Client: What is the target?

Consultant: A lipocalin-like domain-containing protein from Marinifilaceae, possibly just one domain of it. The site is mainly a stretch of beta strands and their neighbouring loops.

Client: The target sequence is: MKRQMLLLLFGLLVLTSCNHYESKVPISSSDNSVIEKALLGEWILTSENKKDDTSGYLEVLPFNDTEYLVQLKEIKDSTQYIESIINIRMFSSEINKDIYLNLQFVGSDSEKDFMIYRFKSISGNRYKVFFLSKDLFSKTFTNSLSFQKYIENHPKEFEKAFEVEGVIERKIK

We start from this 74-residue helical minibinder: SSEEIDDELWKNKVIIINLEQFIEILERRLAVLEAKGDPESREEAAEVRRRIAELEGLLEDQEEIYEELEQALQ

Structure prediction before any mutation:
Amino acid sequence: MKRQMLLLLFGLLVLTSCNHYESKVPISSSDNSVIEKALLGEWILTSENKKDDTSGYLEVLPFNDTEYLVQLKEIKDSTQYIESIINIRMFSSEINKDIYLNLQFVGSDSEKDFMIYRFKSISGNRYKVFFLSKDLFSKTFTNSLSFQKYIENHPKEFEKAFEVEGVIERKIK
Amino acid sequence: SSEEIDDELWKNKVIIINLEQFIEILERRLAVLEAKGDPESREEAAEVRRRIAELEGLLEDQEEIYEELEQALQ
């Protein structure tokens, strides 16, 4: 019961829209994923759909040779209190020179689904963040190979199914 | 109101759990880096120790808030 209540609170605080497509499998295995050093570090997240009463902070750390450990922290501007912290496992999939990020919540036995994201560089210290929208994408896959083959064969349709989450800007130390 | 305090207690409990989880993950990474022992691993271990200490400070702050909310509920 307490674990399920925590998951509900966690879900209410997860990102701004609850519009994320959820997949049972990642686009590809993390075994061949590459850590992009440019993504490591601390970032300020400005969400497209969030009101101006919270500030988001993202910390991206290497967990192993192929996967990231990510923490998203939201702080209420008026009080400076932490509103939420979310721990995320993240790893990349490269399809036809496009990089996708597979995100999975850490520590939840009941929430093993993957969300799919893209980070597109605006400048050296700023990325626009996109998520695959469940309103725009409804195909399901039982294995990563079929997911990967779909993207390879339908790249324009897949690209149009992403919505803007916001912008991340590197926090100056 | 007691309903508002109960909501804050549950929010704070989730924050505390997730801080503890992140610290635990970093402690396991630290153990790996310390077992390797090469100069690059030692440098990364020092950075991980700093991050753990910072997170432990945040955790202590949240635990104090939780205790104050519990007392206010009585």
């Amino acid at each position: 019961m307490k674990r399920q209540m925590l998951l509900l609170l966690f879900g209410l605080l997860v990102l701004t829209s609850c519009n994320h497509y959820e997949s049972k499998v990642p686009i590809s295995s993390s075994d061949n994923s590459v850590i992009e050093k440019a993504l490591l570090g601390e970032w300020i997240l400005t969400s497209e759909n969030k009101k101006d009463d919270t500030s988001g902070y993202l910390e991206v750390l290497p967990f192993n040779d192929t996967e990231y450990l990510v923490q998203l922290k939201e702080i209420k501007d008026s009080t400076q209190y932490i509103e939420s912290i979310i721990n995320i496992r993240m790893f990349s999939s490269e399809i036809n020179k496009d990089i996708y990020l597979n995100l999975q919540f850490v520590g939840s036995d009941s929430e093993k689904d993957f969300m799919i994201y893209r980070f597109k560089s605006i400048s050296g210290n700023r990325y626009k963040v996109f998520f695959l929208s469940k309103d725009l994408f409804s195909k399901t896959f039982t294995n990563s190979l079929s997911f990967q083959k779909y993207i390879e064969n339908h790249p324009k349709e897949f690209e149009k199914a992403f919505e803007v989450e916001g912008v991340i800007e590197r926090k100056i130390k | 109101s007691s309903e508002e305090i109960d909501d804050e207690l549950w929010k704070n409990k989730v924050i505390i759990i997730n801080l503890e989880q992140f610290i635990e993950i970093l402690e396991r990474r630290l153990a790996v880096l310390e077992a390797k022992g090469d100069p690059e691993s030692r440098e990364e271990a020092a950075e991980v120790r700093r991050r753990i200490a910072e997170l432990e400070g945040l955790l202590e702050d949240q635990e104090e808030i939780y205790e104050e909310l519990e007392q206010a509920l009585q």

Consultant: All structures and binding changes here are computed, not measured. Each candidate is compared with the reference, the best design so far, initially your starting sequence.

Client: Take the binder swaps Asn18→Met and Leu26→Trp. Asn18, in the first helix, packs against target Ile85 and hydrogen-bonds to its backbone, while its own backbone bonds to target Asn87. Leu26 grazes target Leu61. Good idea or bad idea?

Consultant: Bad idea; predicted binding drops, and no reliable pose emerges. Methionine lacks the amide that bonds to the target backbone, and tryptophan may be too bulky, but either swap could be responsible.

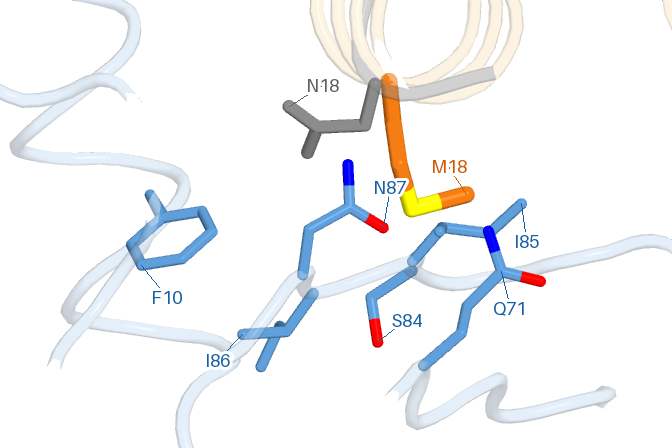
Asn18→Met overlaid near target Ile85 and Asn87, with the old side chain gray, the new one orange and target residues blue. Dashes in these pictures mark polar contacts in a single prediction; the text counts only contacts that most of the models share.

Client: Now Asn18→Phe, with Gln62→Trp in the second helix, where Gln62 brushes target Ile82. True or false: this makes a weaker binder.

Consultant: True, it is predicted to be weaker, again with an uncertain placement. Both candidates remove the Asn18 amide, which suggests it matters, though neither tests that alone.

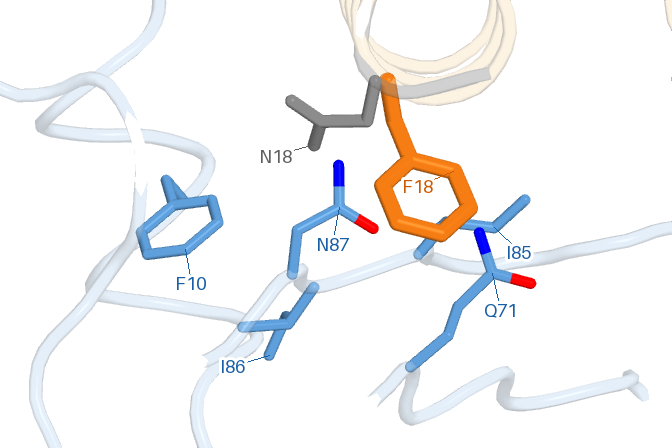
Asn18→Phe overlaid near target Gln71, Ile85 and Asn87.

Client: Arg29, late in the first helix, rests on target Pro62 and hydrogen-bonds to the backbone of target Phe63. Does Arg29→Tyr improve binding?

Consultant: No, it makes predicted binding worse, and the binder finds no convincing position. Arginine's long, flexible donor probably reaches that loop's backbone in a way a rigid ring cannot.

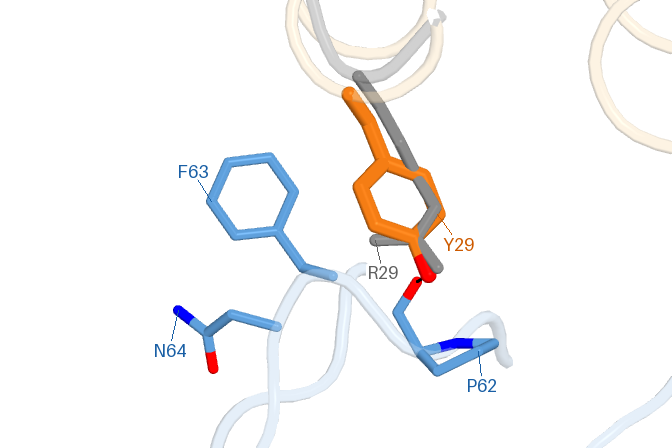
Arg29→Tyr beside target Pro62, Phe63 and Asn64.

Client: Phe22, midway along that helix, sits against target Leu61, Leu69, Gln71 and Asn87. Does the variant with Phe22→Tyr and Asn18→Gln lose affinity?

Consultant: No, predicted affinity is about preserved, but the binder docks differently. Gln18 packs on target Ile85 and hydrogen-bonds to target Asn87, while Tyr22 moves onto Ile85. These contacts may compensate for the old ones, so this doesn't show that the original pose tolerates either swap. The reference stays.

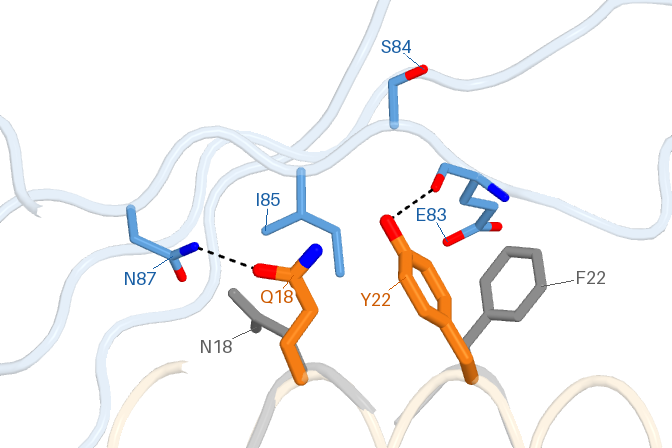
Phe22→Tyr and Asn18→Gln overlaid near target Ile85 and Asn87.

Client: Glu8, early in the first helix, has no consistent target contact. Summarise the binding consequence of Glu8→Arg.

Consultant: Greatly enhanced binding, as predicted, so this becomes the reference. Arg8 only skims target Tyr81. Elsewhere, binder Val14 picks up target Leu7, and binder Arg29 shifts its packing from target Pro62 to Phe63. Those contacts hardly explain so large a gain, though the charge reversal may suit a site with several acidic residues.

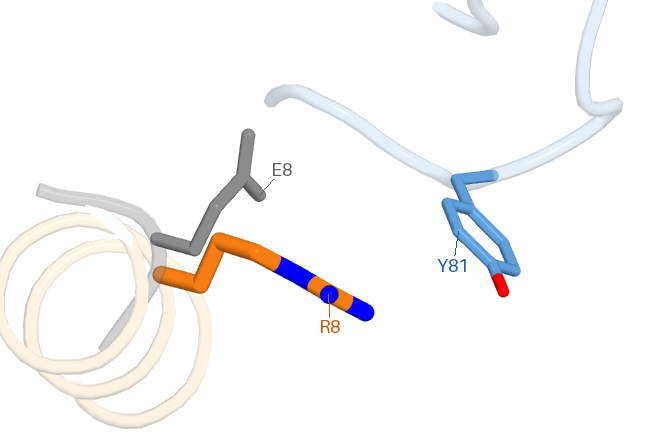
Glu8→Arg beside target Tyr81.

Client: Gln21, in the first helix, hydrogen-bonds to target Asn87 and leans on target Val106. Gln21→Leu: good idea or bad idea?

Consultant: Bad idea; predicted binding drops sharply. Leu21 hardly reaches either residue, the pose shifts, and binder Arg29 loses its hold on target Phe63. The amide's hydrogen bond probably helps keep the whole helix aligned.

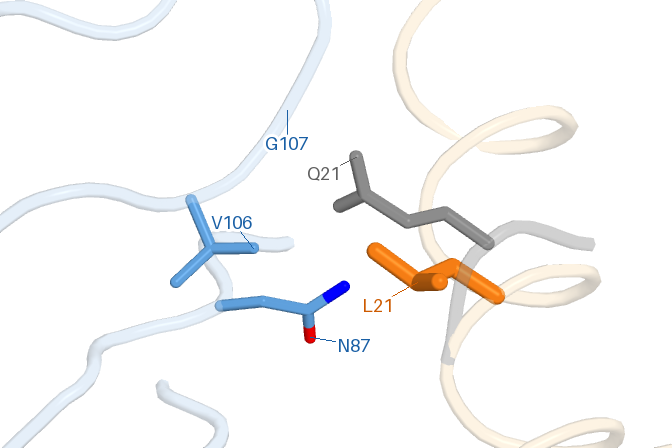
Gln21→Leu beside target Asn87, Val106 and Gly107.

Client: In the first helix, Trp10 lies against target Arg3, Leu6 and Leu7, and Ile15 against target Ile82, Ser84 and Ile85. True or false: Trp10→Tyr with Ile15→Gln weakens binding.

Consultant: True, it is predicted to be much weaker, with no dependable pose. Tyrosine offers less surface, and glutamine puts a polar group against two isoleucines. Either or both could be costly.

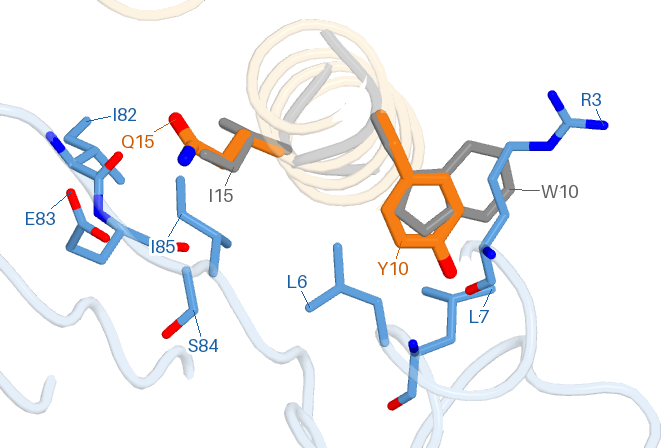
Trp10→Tyr and Ile15→Gln overlaid near target Leu6, Leu7, Ile82 and Ile85.

Client: Arg51, in the second helix, packs against target Glu59 and forms a salt bridge with it. Does Arg51→Lys improve binding?

Consultant: Yes, in the prediction, and it joins Arg8 in the reference. Lys51 bridges both target Glu42 and Glu59, so its compact charged tip may fit this acidic pair better. Binder Ile65 also gains target Tyr81. The gain comes despite binder Trp10 leaving target Arg3 and binder Glu54 approaching the like-charged Glu42.

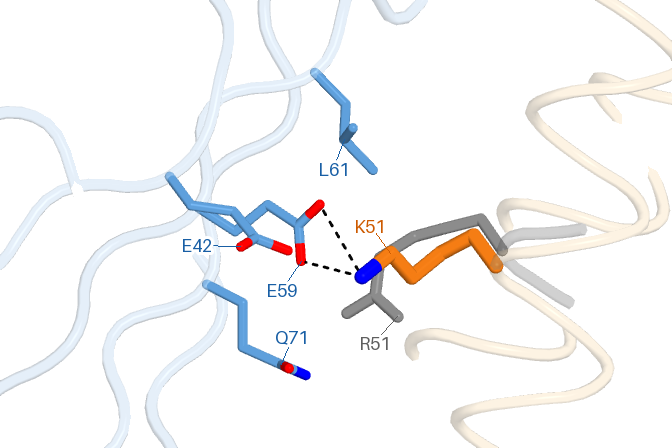
Arg51→Lys beside target Glu42 and Glu59.

Client: Leu19, in the first helix, packs on target Ile85, and Arg29 both bonds to and rests on target Phe63. Does the variant with Leu19→Phe and Arg29→Gln lose affinity?

Consultant: Yes, much of the predicted affinity is lost. The binder sits differently, with Phe19 making no lasting contact and Gln29 just grazing target Thr79 and Tyr81. The ring may crowd Ile85, or glutamine may be too short to hold the loop; the pair can't be separated.

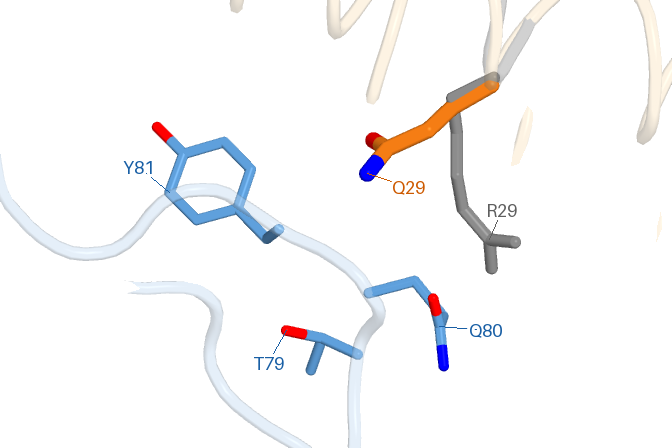
Arg29→Gln overlaid near target Thr79, Gln80 and Tyr81.

Client: Arg28, in the first helix, makes no regular contact with the target. Summarise the consequence of Arg28→Gln.

Consultant: Essentially unaltered predicted binding. Gln28 makes none either, so the charge here seems dispensable. The reference keeps Arg28.

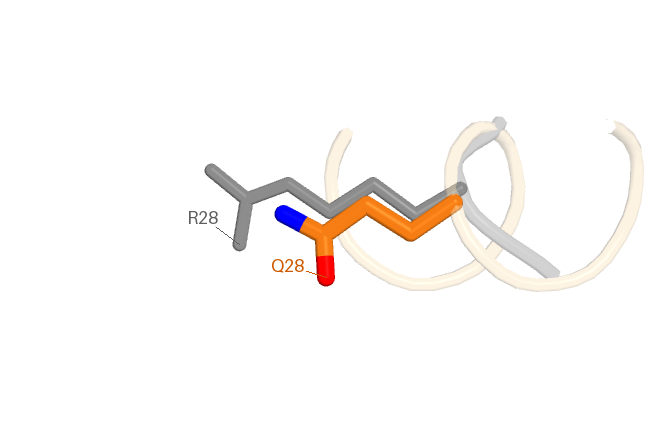
Arg28→Gln, with no target residue near enough to draw.

Client: Toward opposite ends of the first helix, Leu9 has no steady partner and Lys36 lightly touches target Asp65. Leu9→Arg with Lys36→Arg: good idea or bad idea?

Consultant: Neither, really. Predicted binding holds steady, and neither swap is kept. Arg9 stays unengaged, Arg36 forms a salt bridge with Asp65, and binder Arg29 gains target Asn64, while binder Val14 loses target Leu7. A salt bridge at the rim may add little because water competes for both charges.

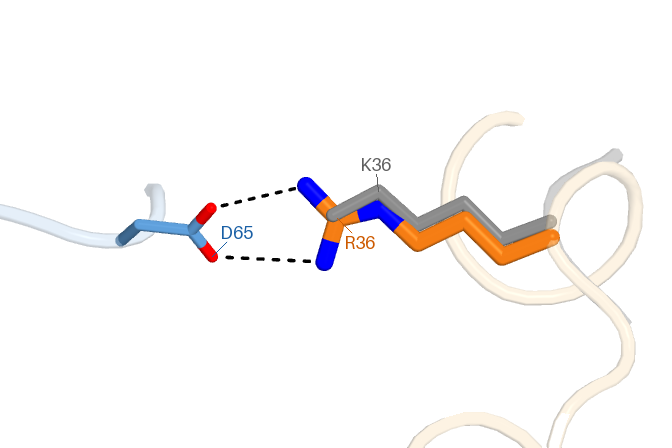
Lys36→Arg beside target Asp65.

Client: Glu44, in the second helix, brushes target Pro62. True or false: Glu44→Ser makes a weaker binder.

Consultant: False; predicted binding barely shifts, and the reference stands. Ser44 has no consistent contact, suggesting the position is peripheral. Binder Val14 loses target Leu7 and binder Lys51 its bridge to target Glu42, so neither contact looks essential.

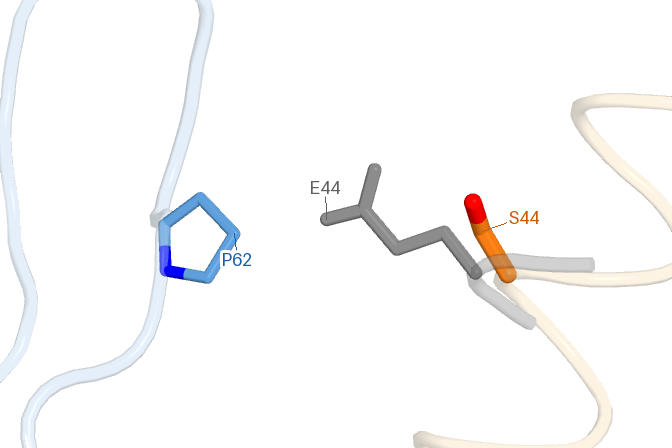
Glu44→Ser beside target Pro62.

Client: Ile15 now nestles against the target stretch Ile82, Glu83, Ser84 and Ile85. Does Ile15→Glu improve binding?

Consultant: No, it makes predicted binding far worse. The binder adopts another pose, with Glu15 disengaged. Burying a charge against isoleucines, next to the acidic Glu83, is probably too costly.

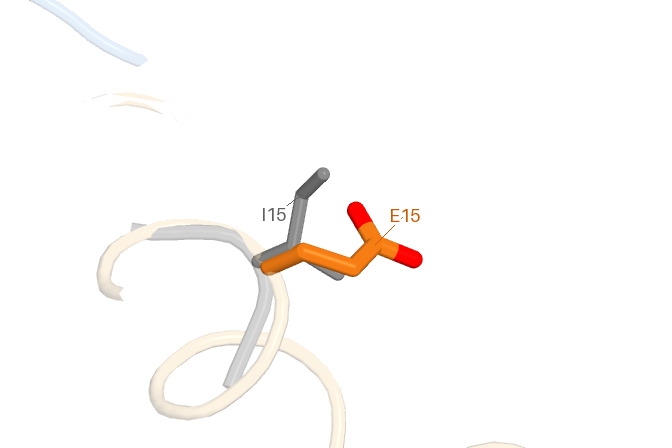
Ile15→Glu overlaid, with no target residue near enough to draw.

Client: Gln21 still holds target Asn87 and Val106, and Phe22 packs on target Leu61, Leu69, Val70, Gln71 and Asn87. Does the variant with Gln21→Arg and Phe22→Tyr lose affinity?

Consultant: Yes, predicted affinity falls steeply, and no trustworthy pose appears. Tyr22 was tolerated earlier, albeit in another pose, whereas replacing Gln21 has already hurt. That casts suspicion on arginine's length and charge without clearing tyrosine's hydroxyl.

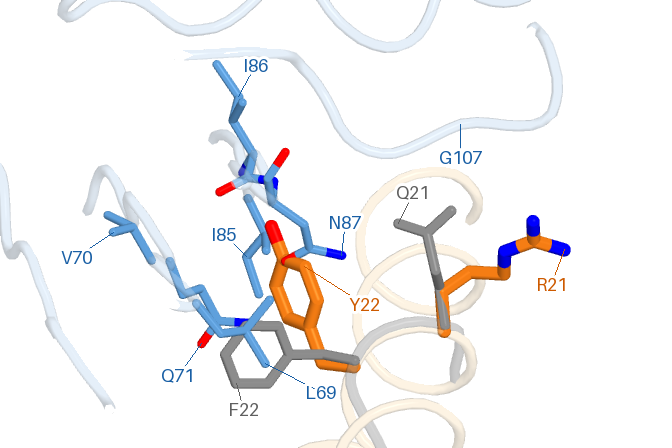
Gln21→Arg and Phe22→Tyr overlaid near target Leu69, Gln71 and Asn87.

Client: Lys51 pairs with target Glu42 and Glu59. Summarise the consequence of Lys51→His.

Consultant: Greatly reduced predicted binding. His51 hydrogen-bonds to Glu59 and packs against it and target Leu61, but both salt bridges vanish, and binder Ile65 loses target Tyr81. Histidine is shorter and mostly neutral, so the acidic pair probably needs a full positive charge with reach.

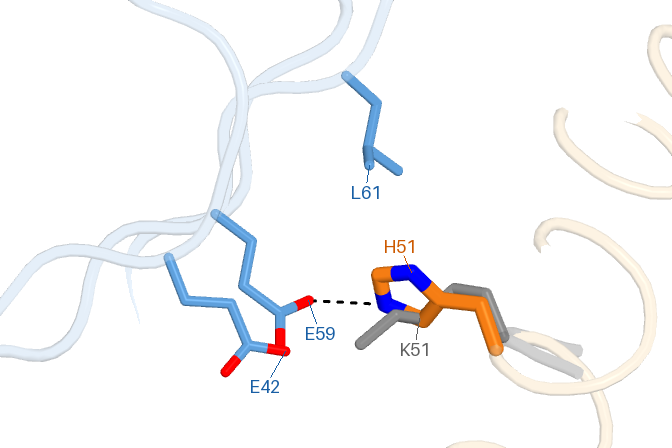
Lys51→His beside target Glu42, Glu59 and Leu61.

Client: Ile25, in the first helix, lies against target Phe63 and Leu69, while Arg28 has no steady partner. Ile25→Leu with Arg28→Gln: good idea or bad idea?

Consultant: Good idea, predicted affinity rises, and both swaps enter the reference. Leu25 keeps the same partners, Gln28 grazes Phe63, and binder Val14 loses target Leu7. Since Arg28→Gln alone was neutral, leucine is the likelier cause, though the two may cooperate. The contacts don't show why; leucine may fit the patch better, and it generally favors helices.

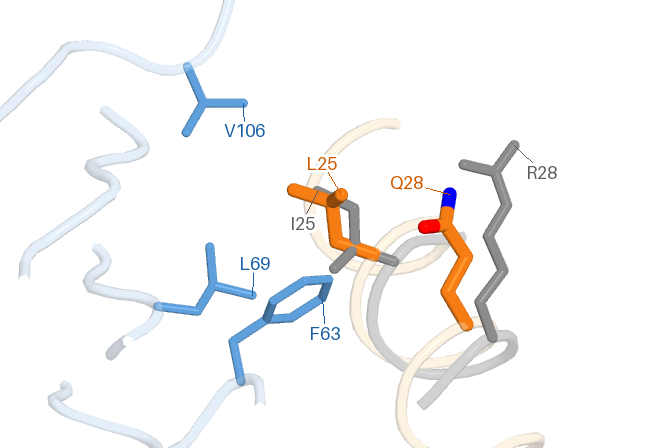
Ile25→Leu and Arg28→Gln near target Phe63, Leu69 and Val106.

Client: Ile15 still covers target Ile82 through Ile85, and Leu26 now packs on target Leu61 and Leu69. True or false: Ile15→Ala with Leu26→Lys weakens binding.

Consultant: True, it becomes far weaker in the prediction, with no settled placement. Alanine probably leaves a gap, and lysine brings a charge to a greasy patch. Their shares of the loss are unknown.

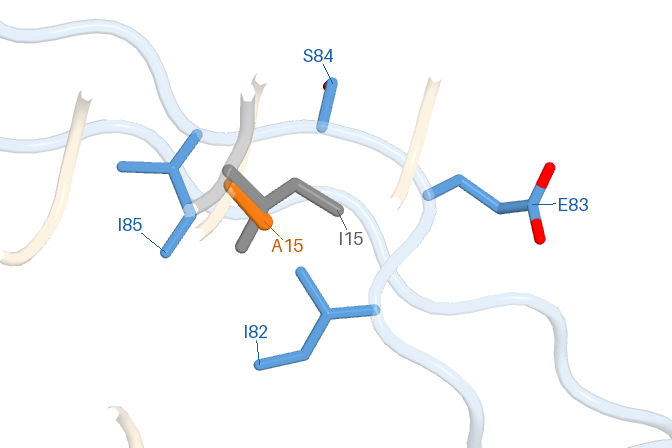
Ile15→Ala overlaid near target Ile82, Glu83, Ser84 and Ile85.

Client: Against that same stretch, does Ile15→Val improve binding?

Consultant: No, it's predicted to be roughly neutral, so Ile15 stays. Val15 keeps target Ile82, Ser84 and Ile85, while binder Trp10 gains target Gln4 and binder Lys11 gains target Leu7. A branched hydrophobic side chain seems sufficient, even one carbon smaller.

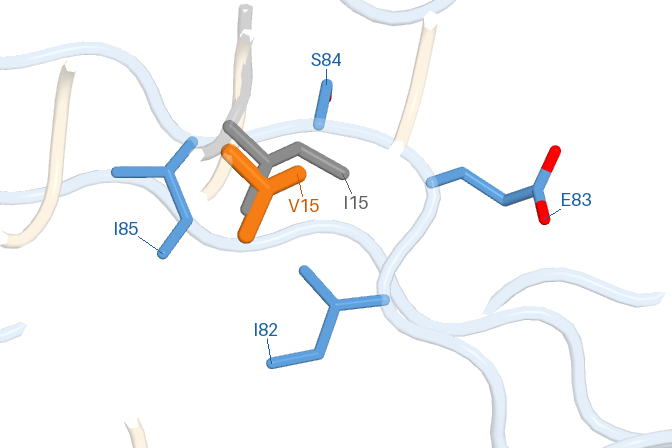
Ile15→Val beside target Ile82, Ser84 and Ile85.

Client: Which design comes out best overall?

Consultant: The one carrying Glu8→Arg, Ile25→Leu, Arg28→Gln and Arg51→Lys. It is predicted to bind far better than the start, with a confidently modelled interface. Its sequence is: SSEEIDDRLWKNKVIIINLEQFIELLEQRLAVLEAKGDPESREEAAEVRRKIAELEGLLEDQEEIYEELEQALQ

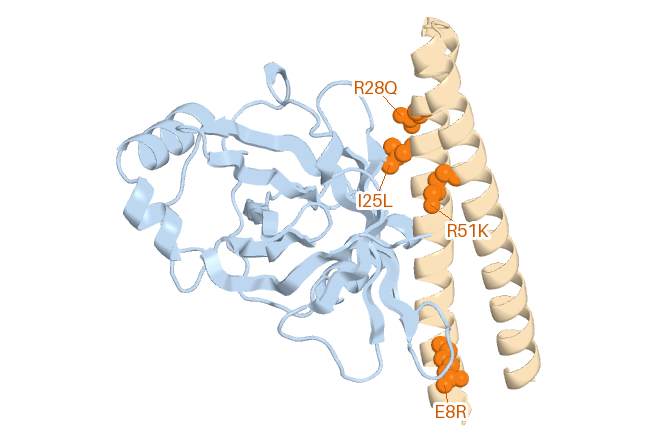
The final complex, with the target pale blue, the binder pale orange and the changed side chains as orange spheres.

Client: So what does this target want from a binder?

Consultant: The predictions favor a hydrophobic stripe along the first helix. Binder position 15 takes isoleucine or valine against target Ile82 and Ile85, with Leu19 alongside. Binder Phe22, Leu25 and Leu26 cover the patch formed by target Leu61, Phe63 and Leu69.

They also favor precise polar anchors: binder Asn18 on the target Ile85 backbone, binder Gln21 on target Asn87, and binder Arg29 on the target Phe63 backbone. Position 51 does best with lysine facing target Glu42 and Glu59, and position 8 with arginine over glutamate. Positions 9, 28, 36 and 44 look more forgiving.

They argue against putting charge into the hydrophobic stripe, trading the polar anchors for greasy or aromatic side chains, and removing the positive charge at 51. The cautions for positions 18, 19, 22 and 26 are less certain, since those were only ever changed alongside another swap.